Designing a minibinder against a periplasmic heavy metal sensor

The surface that the binder covered on this periplasmic heavy metal sensor was built mostly from helices. It combined nonpolar side chains, including methionine, leucine and phenylalanine, with many positively charged arginines and lysines. Nothing was tested at the bench: all structures and all changes in binding described here were computed.

The target had this sequence: MRQLLVTLILTLPLMTLSAQPDHKSGDSQSSKAMGIWKMTEELELTENQAEKFFPKFRAHQDAVDKLRREQRMSLKSIHESLKDGKDVSDKDLAAAIKAFEKIETSKISTRVDFIESLEGVLTTSQRAKLMLAPDKMRREAKENIKKHKKSRQRRQKRDRW

The starting binder, a 73-residue protein with three helices, had this one: SESAEDIVLEIEEFVLDLVEEDDAFGDEEKMIEMVEEHIEEVLEQGNPSPETSEEVYERAMAKLQVLLILRDL

Folding the sequences together gives this model.
């Protein structure tokens, strides 16, 4: 019952009936606030920790996002050639592989530096949770979907009687 | 009959697959567009109430943002 996300969603409909803003703008900021709230809960951050953590996290996000853009640019011509059914030269592939390796190495280093930069901010256990959080939370999402499908199948079985 | 939770489930699977499959070529704006288009398709098919449609949209976008944060982590 302590699902604050559901309560927050249920209070919005009345306000949107009289003046509907662009969903993309309003929902994007609301969705980002929910993501930040999830991180606070997952890591069990104190208020002091959150104050120091989130500026570092935002700088980290910007760094990773830049690397993702560089990777997209470095692979663009290969991607377009394959989409058009055209041959890719050995020279172009070799250049793309070199850029791919460099950027992937930079992503790993950036993530390691981020975890280590939090030594004075988060406890050792919190930093460990942060390192493992992506895999853990993705697994939980998949498990929740599987449980819901199983529960839905049981409801459909009962309703047929 | 389909509830808001059933609809959100279908969209949640789409969002999860999208984030996992398109890491190198997707950007946040493009992924938001793809998720919004999928939401519109599902809602047209189900034709739910406006309140249900708003709940589905908000929950789906929240899931996307969580997964994008995890991707950047």
């Amino acid at each position: 019952m302590r699902q604050l996300l559901v309560t927050l969603i249920l209070t919005l409909p009345l306000m949107t009936l009289s003046a509907q803003p662009d969903h993309k703008s309003g929902d994007s900021q609301s969705s980002k606030a929910m993501g930040i709230w999830k991180m606070t809960e997952e890591l069990e951050l104190t208020e002091n920790q959150a104050e120091k953590f989130f500026p570092k996290f935002r700088a980290h996000q910007d760094a990773v996002d830049k690397l993702r853009r560089e990777q997209r640019m470095s692979l663009k011509s290969i991607h377009e050639s394959l989409k058009d059914g055209k041959d890719v030269s050995d020279k172009d592939l070799a250049a793309a592989i070199k850029a791919f390796e460099k950027i992937e190495t930079s992503k790993i280093s950036t993530r390691v530096d981020f975890i280590e930069s939090l030594e004075g901010v988060l406890t050792t256990s919190q930093r460990a949770k942060l390192m493992l959080a992506p895999d853990k939370m993705r697994r939980e999402a998949k498990e929740n979907i599987k449980k819901h499908k199983k529960s839905r199948q049981r409801r459909q079985k009962r309703d047929r009687w | 009959s389909e509830s808001a939770e059933d609809i959100v489930l279908e969209i949640e699977e789409f969002v999860l697959d999208l984030v996992e499959e398109d890491d190198a070529f997707g950007d946040e704006e493009k992924m938001i567009e793809m998720v919004e288009e999928h939401i519109e398709e599902v809602l047209e098919q189900g034709n739910p109430s406006p309140e249900t449609s708003e709940e589905v949209y908000e929950r789906a976008m929240a899931k996307l943002q969580v997964l994008l944060i995890l991707r950047d982590l």

In the starting model, helix 1 of the binder lay along the target from I145 to R155, the following loop reached the target's R72, L75 and H79, and the end of helix 3 met the target's M39, F57, P134 and M137. Each trial altered the working design, meaning the best binder up to that point. All substitutions were in the binder.

Trial 1 made the substitution R71->Q near the end of helix 3. The arginine had rested against the target's R68 and hydrogen bonded to it through the backbone, bringing like charges close together. Predicted binding was essentially unchanged. The glutamine made a backbone hydrogen bond to the target's R111 instead, and the binder's D72 gained hydrogen bonds to the target's Q61 and R111. Removing the positive charge brought no clear benefit, so the repulsion may have cost little. R71 stayed.

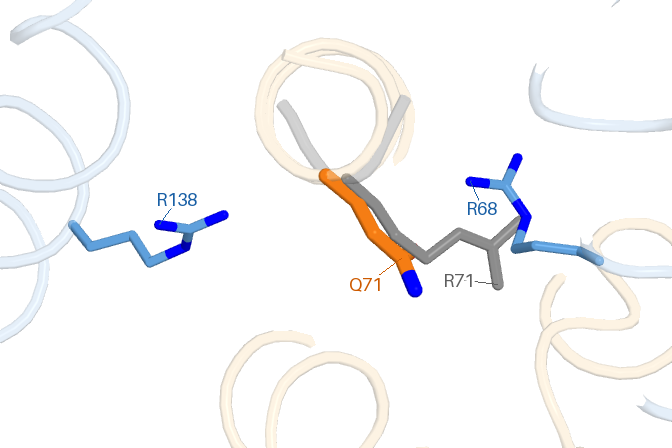
R71->Q beside the target's R68 and R138, with the old side chain in gray, the new one in orange and target residues in blue. Here and below, any dashes link polar atoms that lie close in one sampled model; a bond that most other predictions lack is treated as absent in the text.

Trial 2 tried D23->E in the loop after helix 1, where the aspartate had only grazed the target's R68. The calculation showed no real preference, and D23 remained. The glutamate found no lasting partner, so extra reach alone did not produce a salt bridge.

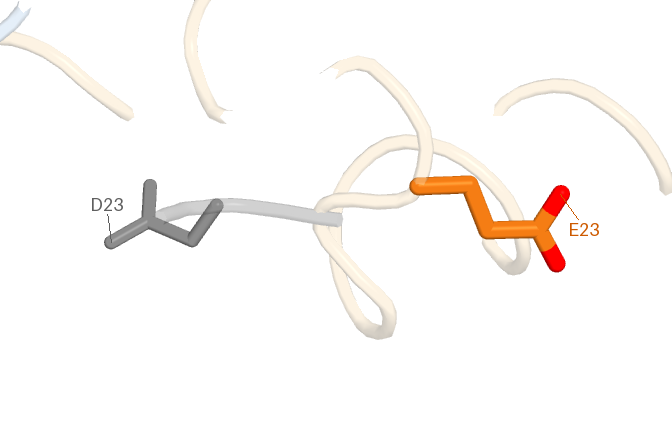
D23->E, with the old binder laid onto the new pose.

In trial 3, A62->Q enlarged a helix 3 residue that sat against the target's M34. The variant came out about level in the prediction and was not kept. The glutamine lay against the same methionine, while the binder's D72 picked up contact with the target's Q61. The site apparently had room for a longer side chain but little to offer it.

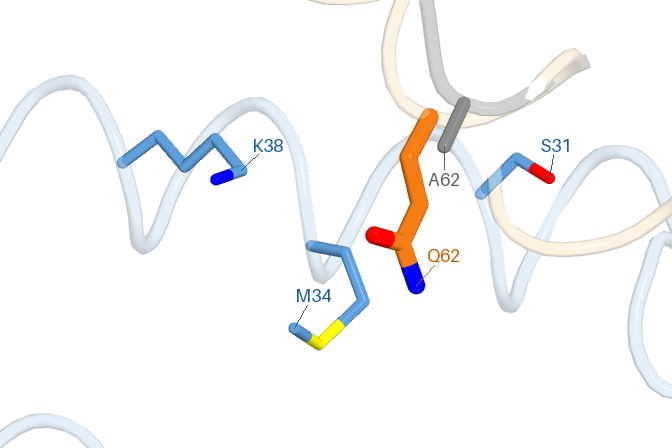
A62->Q with the target's S31, M34 and K38.

Trial 4 introduced L67->M in helix 3, replacing a leucine that brushed the target's R138. The substitution was computed to be neutral, leaving the working design as it was. The methionine made no persistent contact, and the binder's Y57 lost touch with the target's D27. Exchanging one marginal nonpolar side chain for another probably changed little of the buried surface.

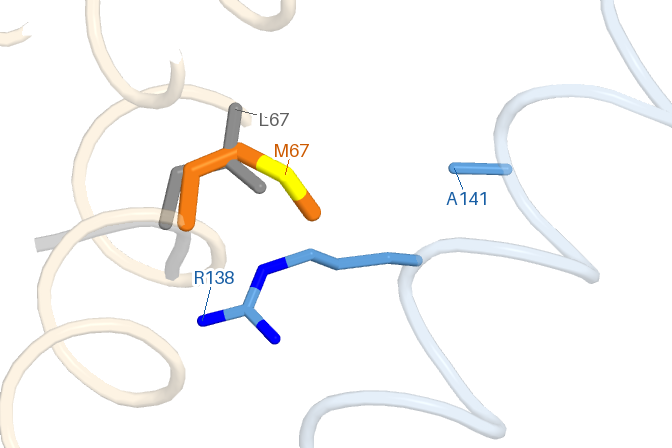
L67->M near the target's R138 and A141.

Trial 5 placed L16->D in helix 1, where the leucine had lightly touched the target's K142 and I145. Predicted binding was weaker, and the leucine stayed. The variant could not be placed reliably on the target, so its contacts were unknown. An acid might seem suited to a nearby lysine, but aspartate is poor at forming helices and cannot replace leucine's nonpolar packing, which may have supported the binder's own fold.

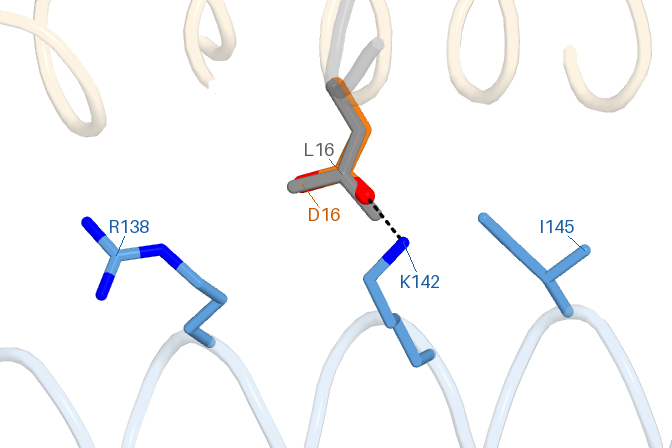
L16->D with the target's R138, K142 and I145.

Trial 6 combined D23->N, E36->D, Q65->V and I69->L. The loop's D23 had grazed the target's R68, and E36 in helix 2 had no regular partner. In helix 3, Q65 had lain against the target's S31 and K32, and I69 against its G35, M39 and F57. The set was disfavored by the calculation and dropped. No dependable binding arrangement emerged. Disturbed packing along helix 3 was a plausible cause, although no single substitution could be blamed.

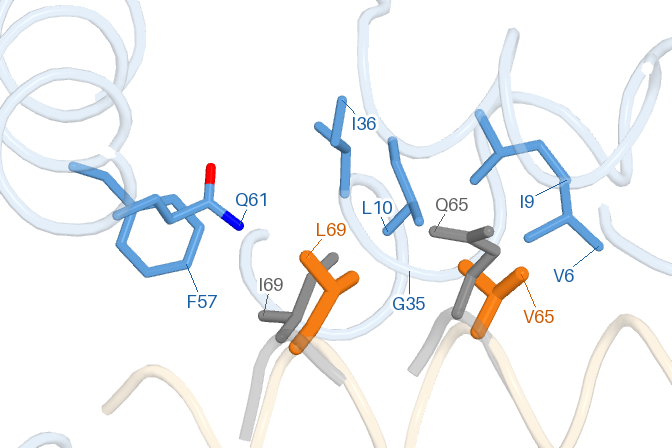
I69->L and Q65->V, with target residues including G35, I36, F57 and Q61.

Trial 7 shortened an acid in helix 3 with E54->D. The glutamate had made no sustained contact with the target. There was neither a predicted gain nor a loss to speak of, and E54 was retained. The aspartate made no such contact either, as expected for a position outside the interface.

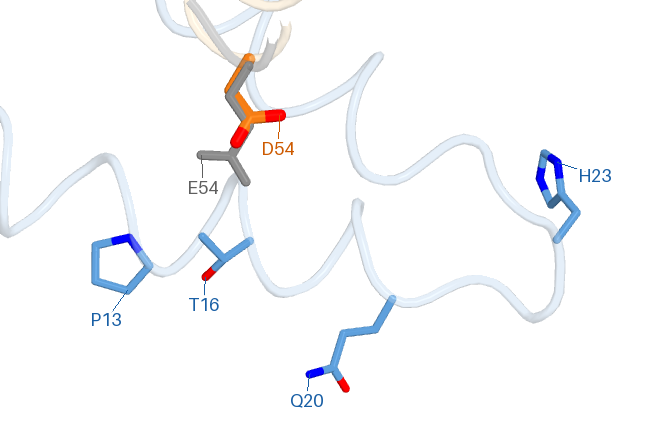
E54->D with the target's P13, T16, Q20 and H23.

Trial 8 returned to the helix 3 leucine that brushed the target's R138, this time with L67->Y. The result was a predicted gain, and the variant became the working design. The tyrosine settled against the target's A141. Elsewhere, the binder's D6 packed against the target's H148, and its D72 gained packing and a hydrogen bond with the target's Q61. Similar Q61 contacts had appeared in neutral trials, so the likelier explanation was that a broad, rigid ring covered surface that neither leucine nor methionine had held.

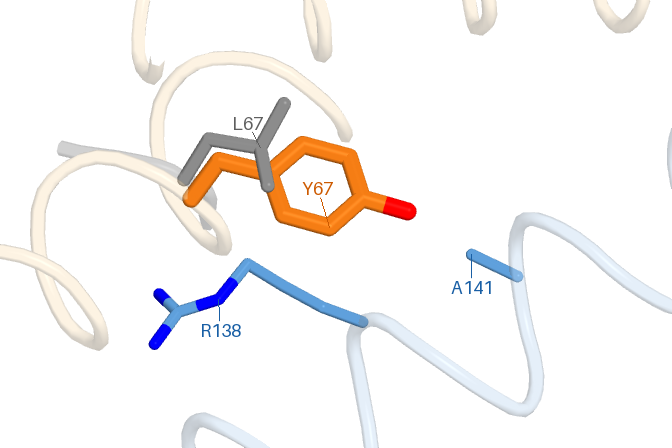
L67->Y near the target's R138 and A141.

Trial 9 brought together E2->M, E12->Y, D23->S and F25->L. Near the binder's N terminus, E2 had formed a salt bridge with the target's R152, and E12 in helix 1 had leaned on the target's I145. In the loop, D23 had skimmed the target's R68 and F25 had rested on its L75. Predicted binding was far weaker, and the set was discarded. The binder's placement became uncertain. Removing three acids opposite a basic surface may have hurt, as may losing the loop's aromatic ring, but these effects could not be separated.

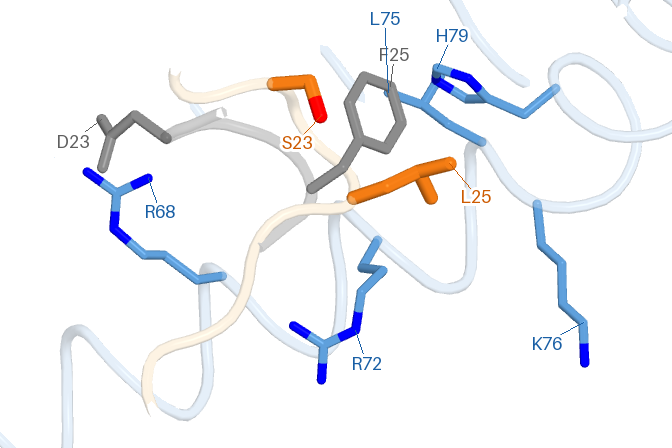
F25->L and D23->S with the target's R68, R72, L75, K76 and H79.

In trial 10, R59->K exchanged one base for another at a helix 3 position with no stable target contact. Predicted binding stayed about the same, so R59 remained. The lysine also went without a partner, and the loss of a backbone hydrogen bond between the binder's A62 and the target's S31 seemed to matter little.

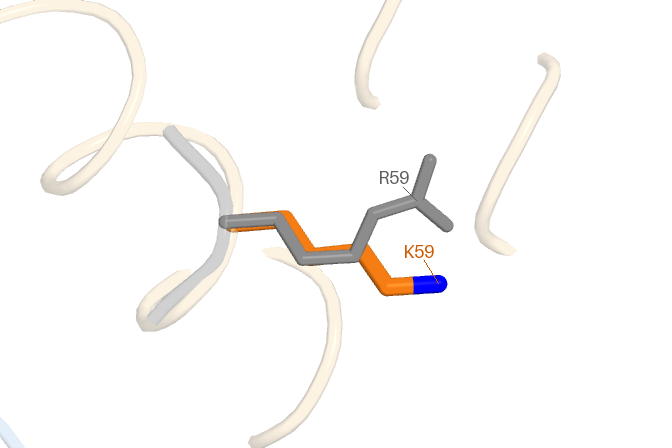
R59->K in the binder, with no target residue near enough to draw.

Trial 11 made A24->P in the loop, where the alanine had been in glancing contact with the target's Q71 and R72. The variant came out ahead in the prediction and was carried forward. The proline packed against the target's L75 and made a backbone hydrogen bond to its R72. The binder's D22 also gained a salt bridge to the target's R68, while its F25 and I69 reached the target's K76 and I36, respectively. Proline restricts the backbone and offers a nonpolar ring, so it may have both steadied the loop and improved its fit.

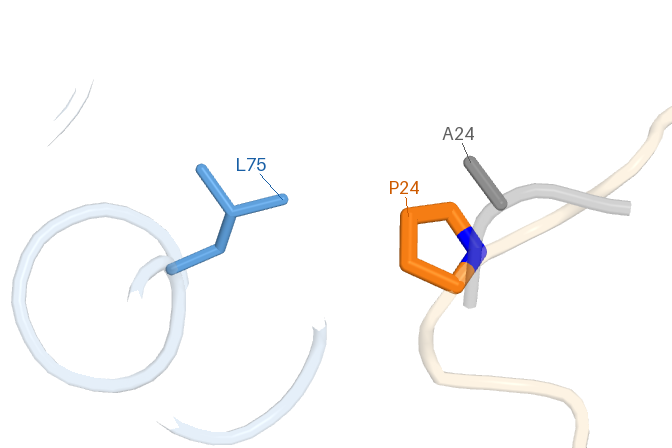
A24->P beside the target's L75.

Trial 12 lengthened a loop acid with D27->E, where the aspartate had just reached the target's R72. The calculation rated the two designs about equally, and the aspartate stayed. The glutamate lay along that arginine and formed a salt bridge with it, but the binder's P24 lost its backbone hydrogen bond to the same residue. One interaction may simply have replaced another.

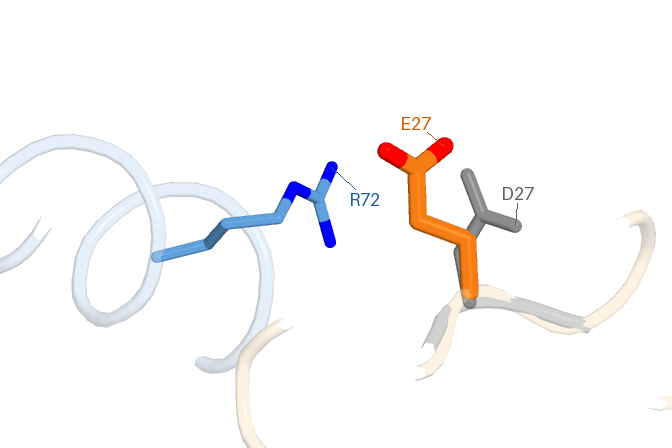
The binder's D27->E beside the target's R72.

Trial 13 tested L9->M in helix 1, where the leucine had sat against the target's H148. Predicted binding hardly moved, and the substitution was not adopted. The methionine spread over the target's N144, I145 and H148, the binder's E10 gained a salt bridge to the target's R152, and its L16 met the target's K142. These added contacts left the flat outcome unexplained.

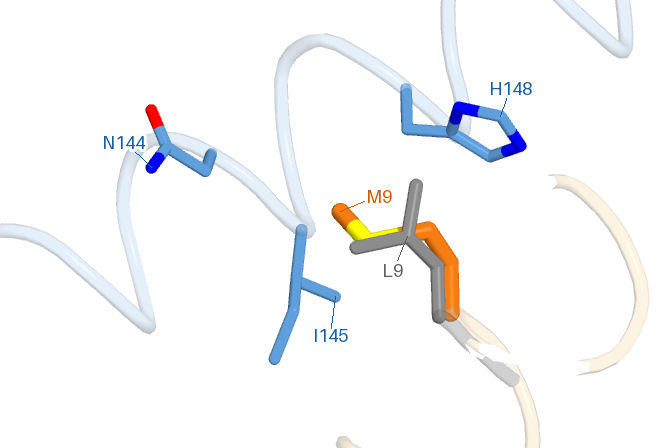
L9->M with the target's N144, I145 and H148.

Trial 14 paired E10->R and E12->I in helix 1 with Q65->E and I69->F in helix 3. E10 had lacked a steady partner, E12 had touched the target's I145, Q65 its S31 and K32, and I69 its G35, I36, M39 and F57. A large predicted loss followed, and the set was rejected. E65 and F69 kept their predecessors' neighbors, with E65 adding a hydrogen bond to the backbone of the target's K32. R10 found no partner, and I12 only grazed the target's I145. The binder's L73 lost the target's M39, and its P24 lost the bond to the target's R72. The bulky phenylalanine may have crowded L73, and a less acidic helix 1 may have suited the basic surface poorly.

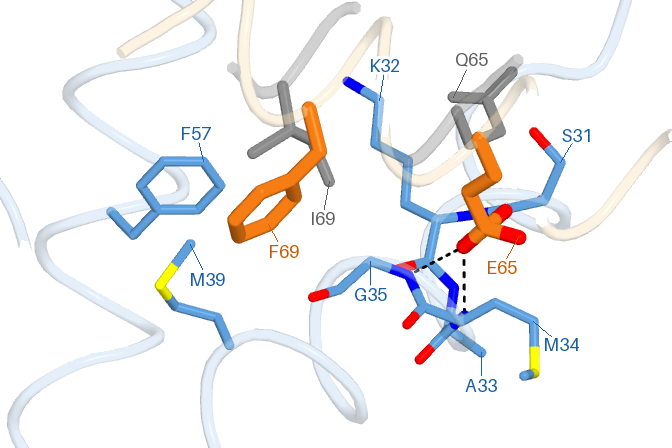
I69->F and Q65->E, with target residues including S31, K32, G35, M39 and F57.

Trial 15 joined F25->M in the loop to Y57->R, L70->I and R71->M in helix 3. F25 had covered the target's R72, L75, K76 and H79, Y57 its G26, and L70 its P134 and M137. R71 had lain against the target's R68, with a backbone hydrogen bond to its R111. The combination was computed to be unfavorable and was set aside. On the target, M25 held only L75 and H79, R57 held nothing consistently, I70 shifted to M137 and R138, and M71 made backbone hydrogen bonds to R68 and R111. Helix 1 gained some packing, but the binder's E2 and D22 lost their salt bridges. Thinner loop contacts or the shift away from the target's P134 could have contributed.

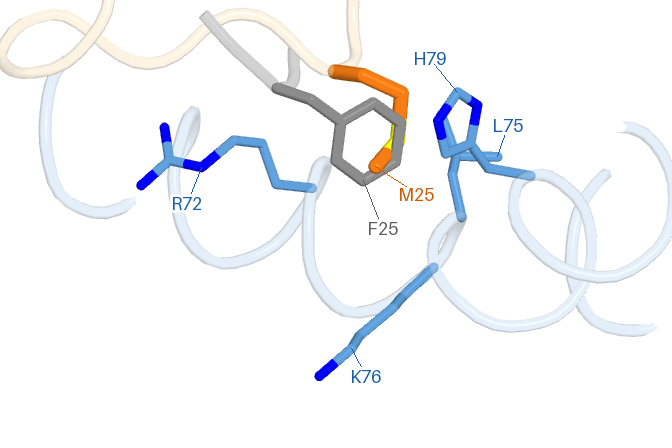
F25->M with the target's R72, L75, K76 and H79.

Trial 16 comprised L9->T, E20->K, V66->L and D72->N. L9 had touched the target's H148, the loop's E20 had formed a salt bridge with its K142, and V66 in helix 3 had rested on its K38. D72, at the end of that helix, had packed against the target's V64, made backbone hydrogen bonds to its H60 and R111, and paired with its R68 while sitting close to its negatively charged D65. The calculation favored the set, and all four substitutions entered the working design.

T9 now touched the target's I145 as well as H148, whereas K20 had no steady partner. L66 reached the target's M39 and M137, and N72 hydrogen bonded to its R68, with backbone bonds to its H60 and Q61. The binder's L16 and V19 gained contacts with the target's A141 and R138, respectively, though D22, P24 and F25 in the binder's loop gave up some of theirs. Burying leucine between methionines and relieving the repulsion from the target's D65 might have outweighed the lost salt bridges, but no substitution was tested alone.

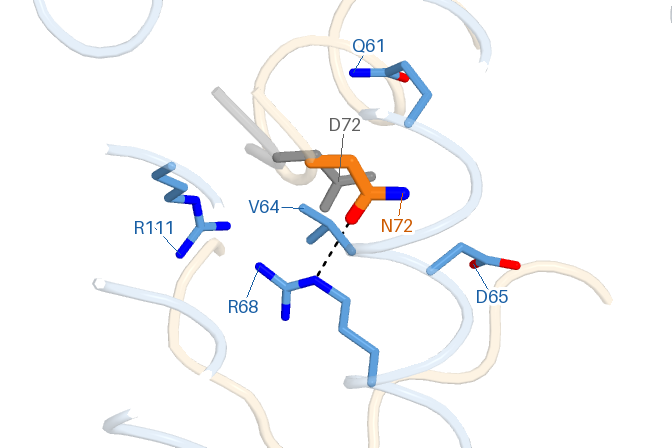
D72->N among the target's Q61, V64, D65, R68 and R111.

Trial 17 applied L66->N to the leucine lying against the target's M39 and M137. The variant came out far behind in the prediction, and L66 was kept. No trustworthy placement of the binder was found. Asparagine is close to leucine in size, but its amide needs hydrogen bond partners that methionines supply poorly. Since valine and leucine had both been accommodated, the position probably required a nonpolar side chain.

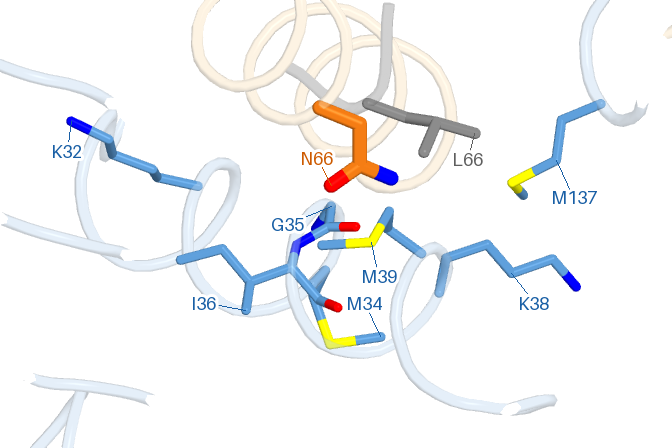
L66->N laid onto the earlier design's pose, with target residues including K38, M39 and M137.

Trial 18 grouped E5->D and E12->D in helix 1 with R71->K and N72->V in helix 3. The glutamates had lain against the target's H148 and I145, respectively. R71 had engaged the target's R68 and R111, and N72 its H60, Q61, V64 and R68. The set was strongly disfavored by the calculation and went no further. D5 scarcely reached the target's H148, although D12 still held its I145. Neither K71 nor V72 hydrogen bonded to the target's R68, and the binder's E21 lost its backbone bond there too, while its L16 left the target's R138 and A141. The loss of hydrogen bonding around that arginine was one possible cause.

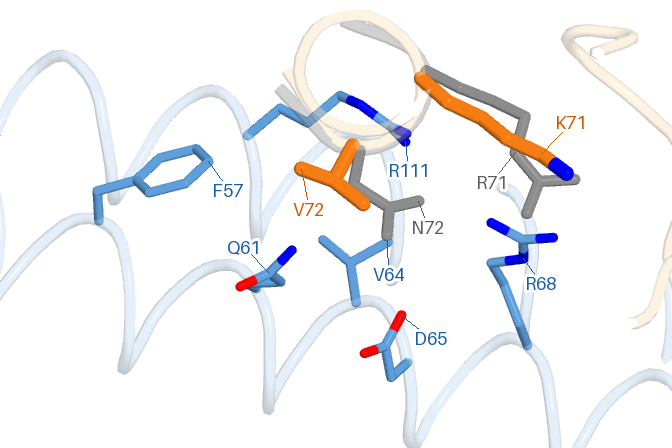
N72->V and R71->K, with target residues including Q61, V64, R68 and R111.

Trial 19 combined F25->M, G26->E, Y57->R and A62->T. In the binder's loop, F25 had rested on the target's L75 and H79, and G26 had made a backbone hydrogen bond to its R72. In helix 3, Y57 had touched the target's own G26, and A62 had skimmed its S31, M34 and G35. Predicted binding was about the same, and the working design stood. M25 covered the target's R72, L75 and H79, E26 preserved the backbone bond, and T62 met the target's M34 and K38. R57 had no lasting partner, and the binder's L16, V19 and E21 lost contacts, so gains and losses may have balanced. Because F25->M and Y57->R were tolerated here, L70->I or R71->M became likelier causes of the predicted loss in trial 15, though the surrounding sequence differed.

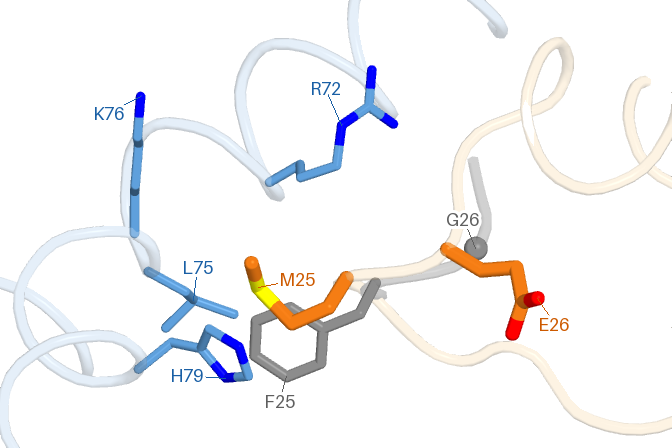
F25->M and G26->E with the target's R72, L75, K76 and H79.

The best design overall was the one from trial 16, carrying L9->T, E20->K, A24->P, V66->L, L67->Y and D72->N. Its predicted binding was far stronger than that of the starting binder, and its interface was modelled with confidence.

Its sequence was: SESAEDIVTEIEEFVLDLVKEDDPFGDEEKMIEMVEEHIEEVLEQGNPSPETSEEVYERAMAKLQLYLILRNL

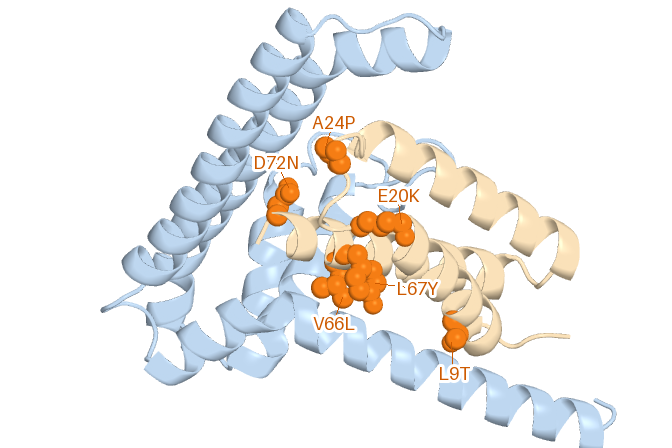
The whole final complex, with the target in pale blue, the binder in pale orange and the side chains that differ from the start as orange spheres.

Taken together, the predictions favored a binder whose C-terminal end presented aliphatic side chains, L66, I69, L70 and L73, to the target's nonpolar patch around M39, F57, P134 and M137. Beside that core, they preferred tyrosine to leucine or methionine at binder position 67. At position 72, a neutral amide able to hydrogen bond with the target's R68 appeared suitable, though the evidence came only from grouped substitutions. In the binder's loop, they favored proline at 24, next to a large nonpolar residue at 25 facing the target's L75 and H79. Along helix 1, the favored design kept leucine at 16, glutamates at 5 and 12 against the target's H148 and I145, and acids at 6 and 13 paired with its R155 and K149.

The predictions disfavored asparagine at binder position 66 and aspartate at 16, each a polar replacement for leucine. They also disfavored combinations that stripped several acids from the binder's N-terminal region, reshaped its I69 or L70, or gave up hydrogen bonding to the target's R68 at positions 71 and 72. Conservative exchanges at or beyond the rim of the interface left predicted binding largely unchanged, even when they added contacts.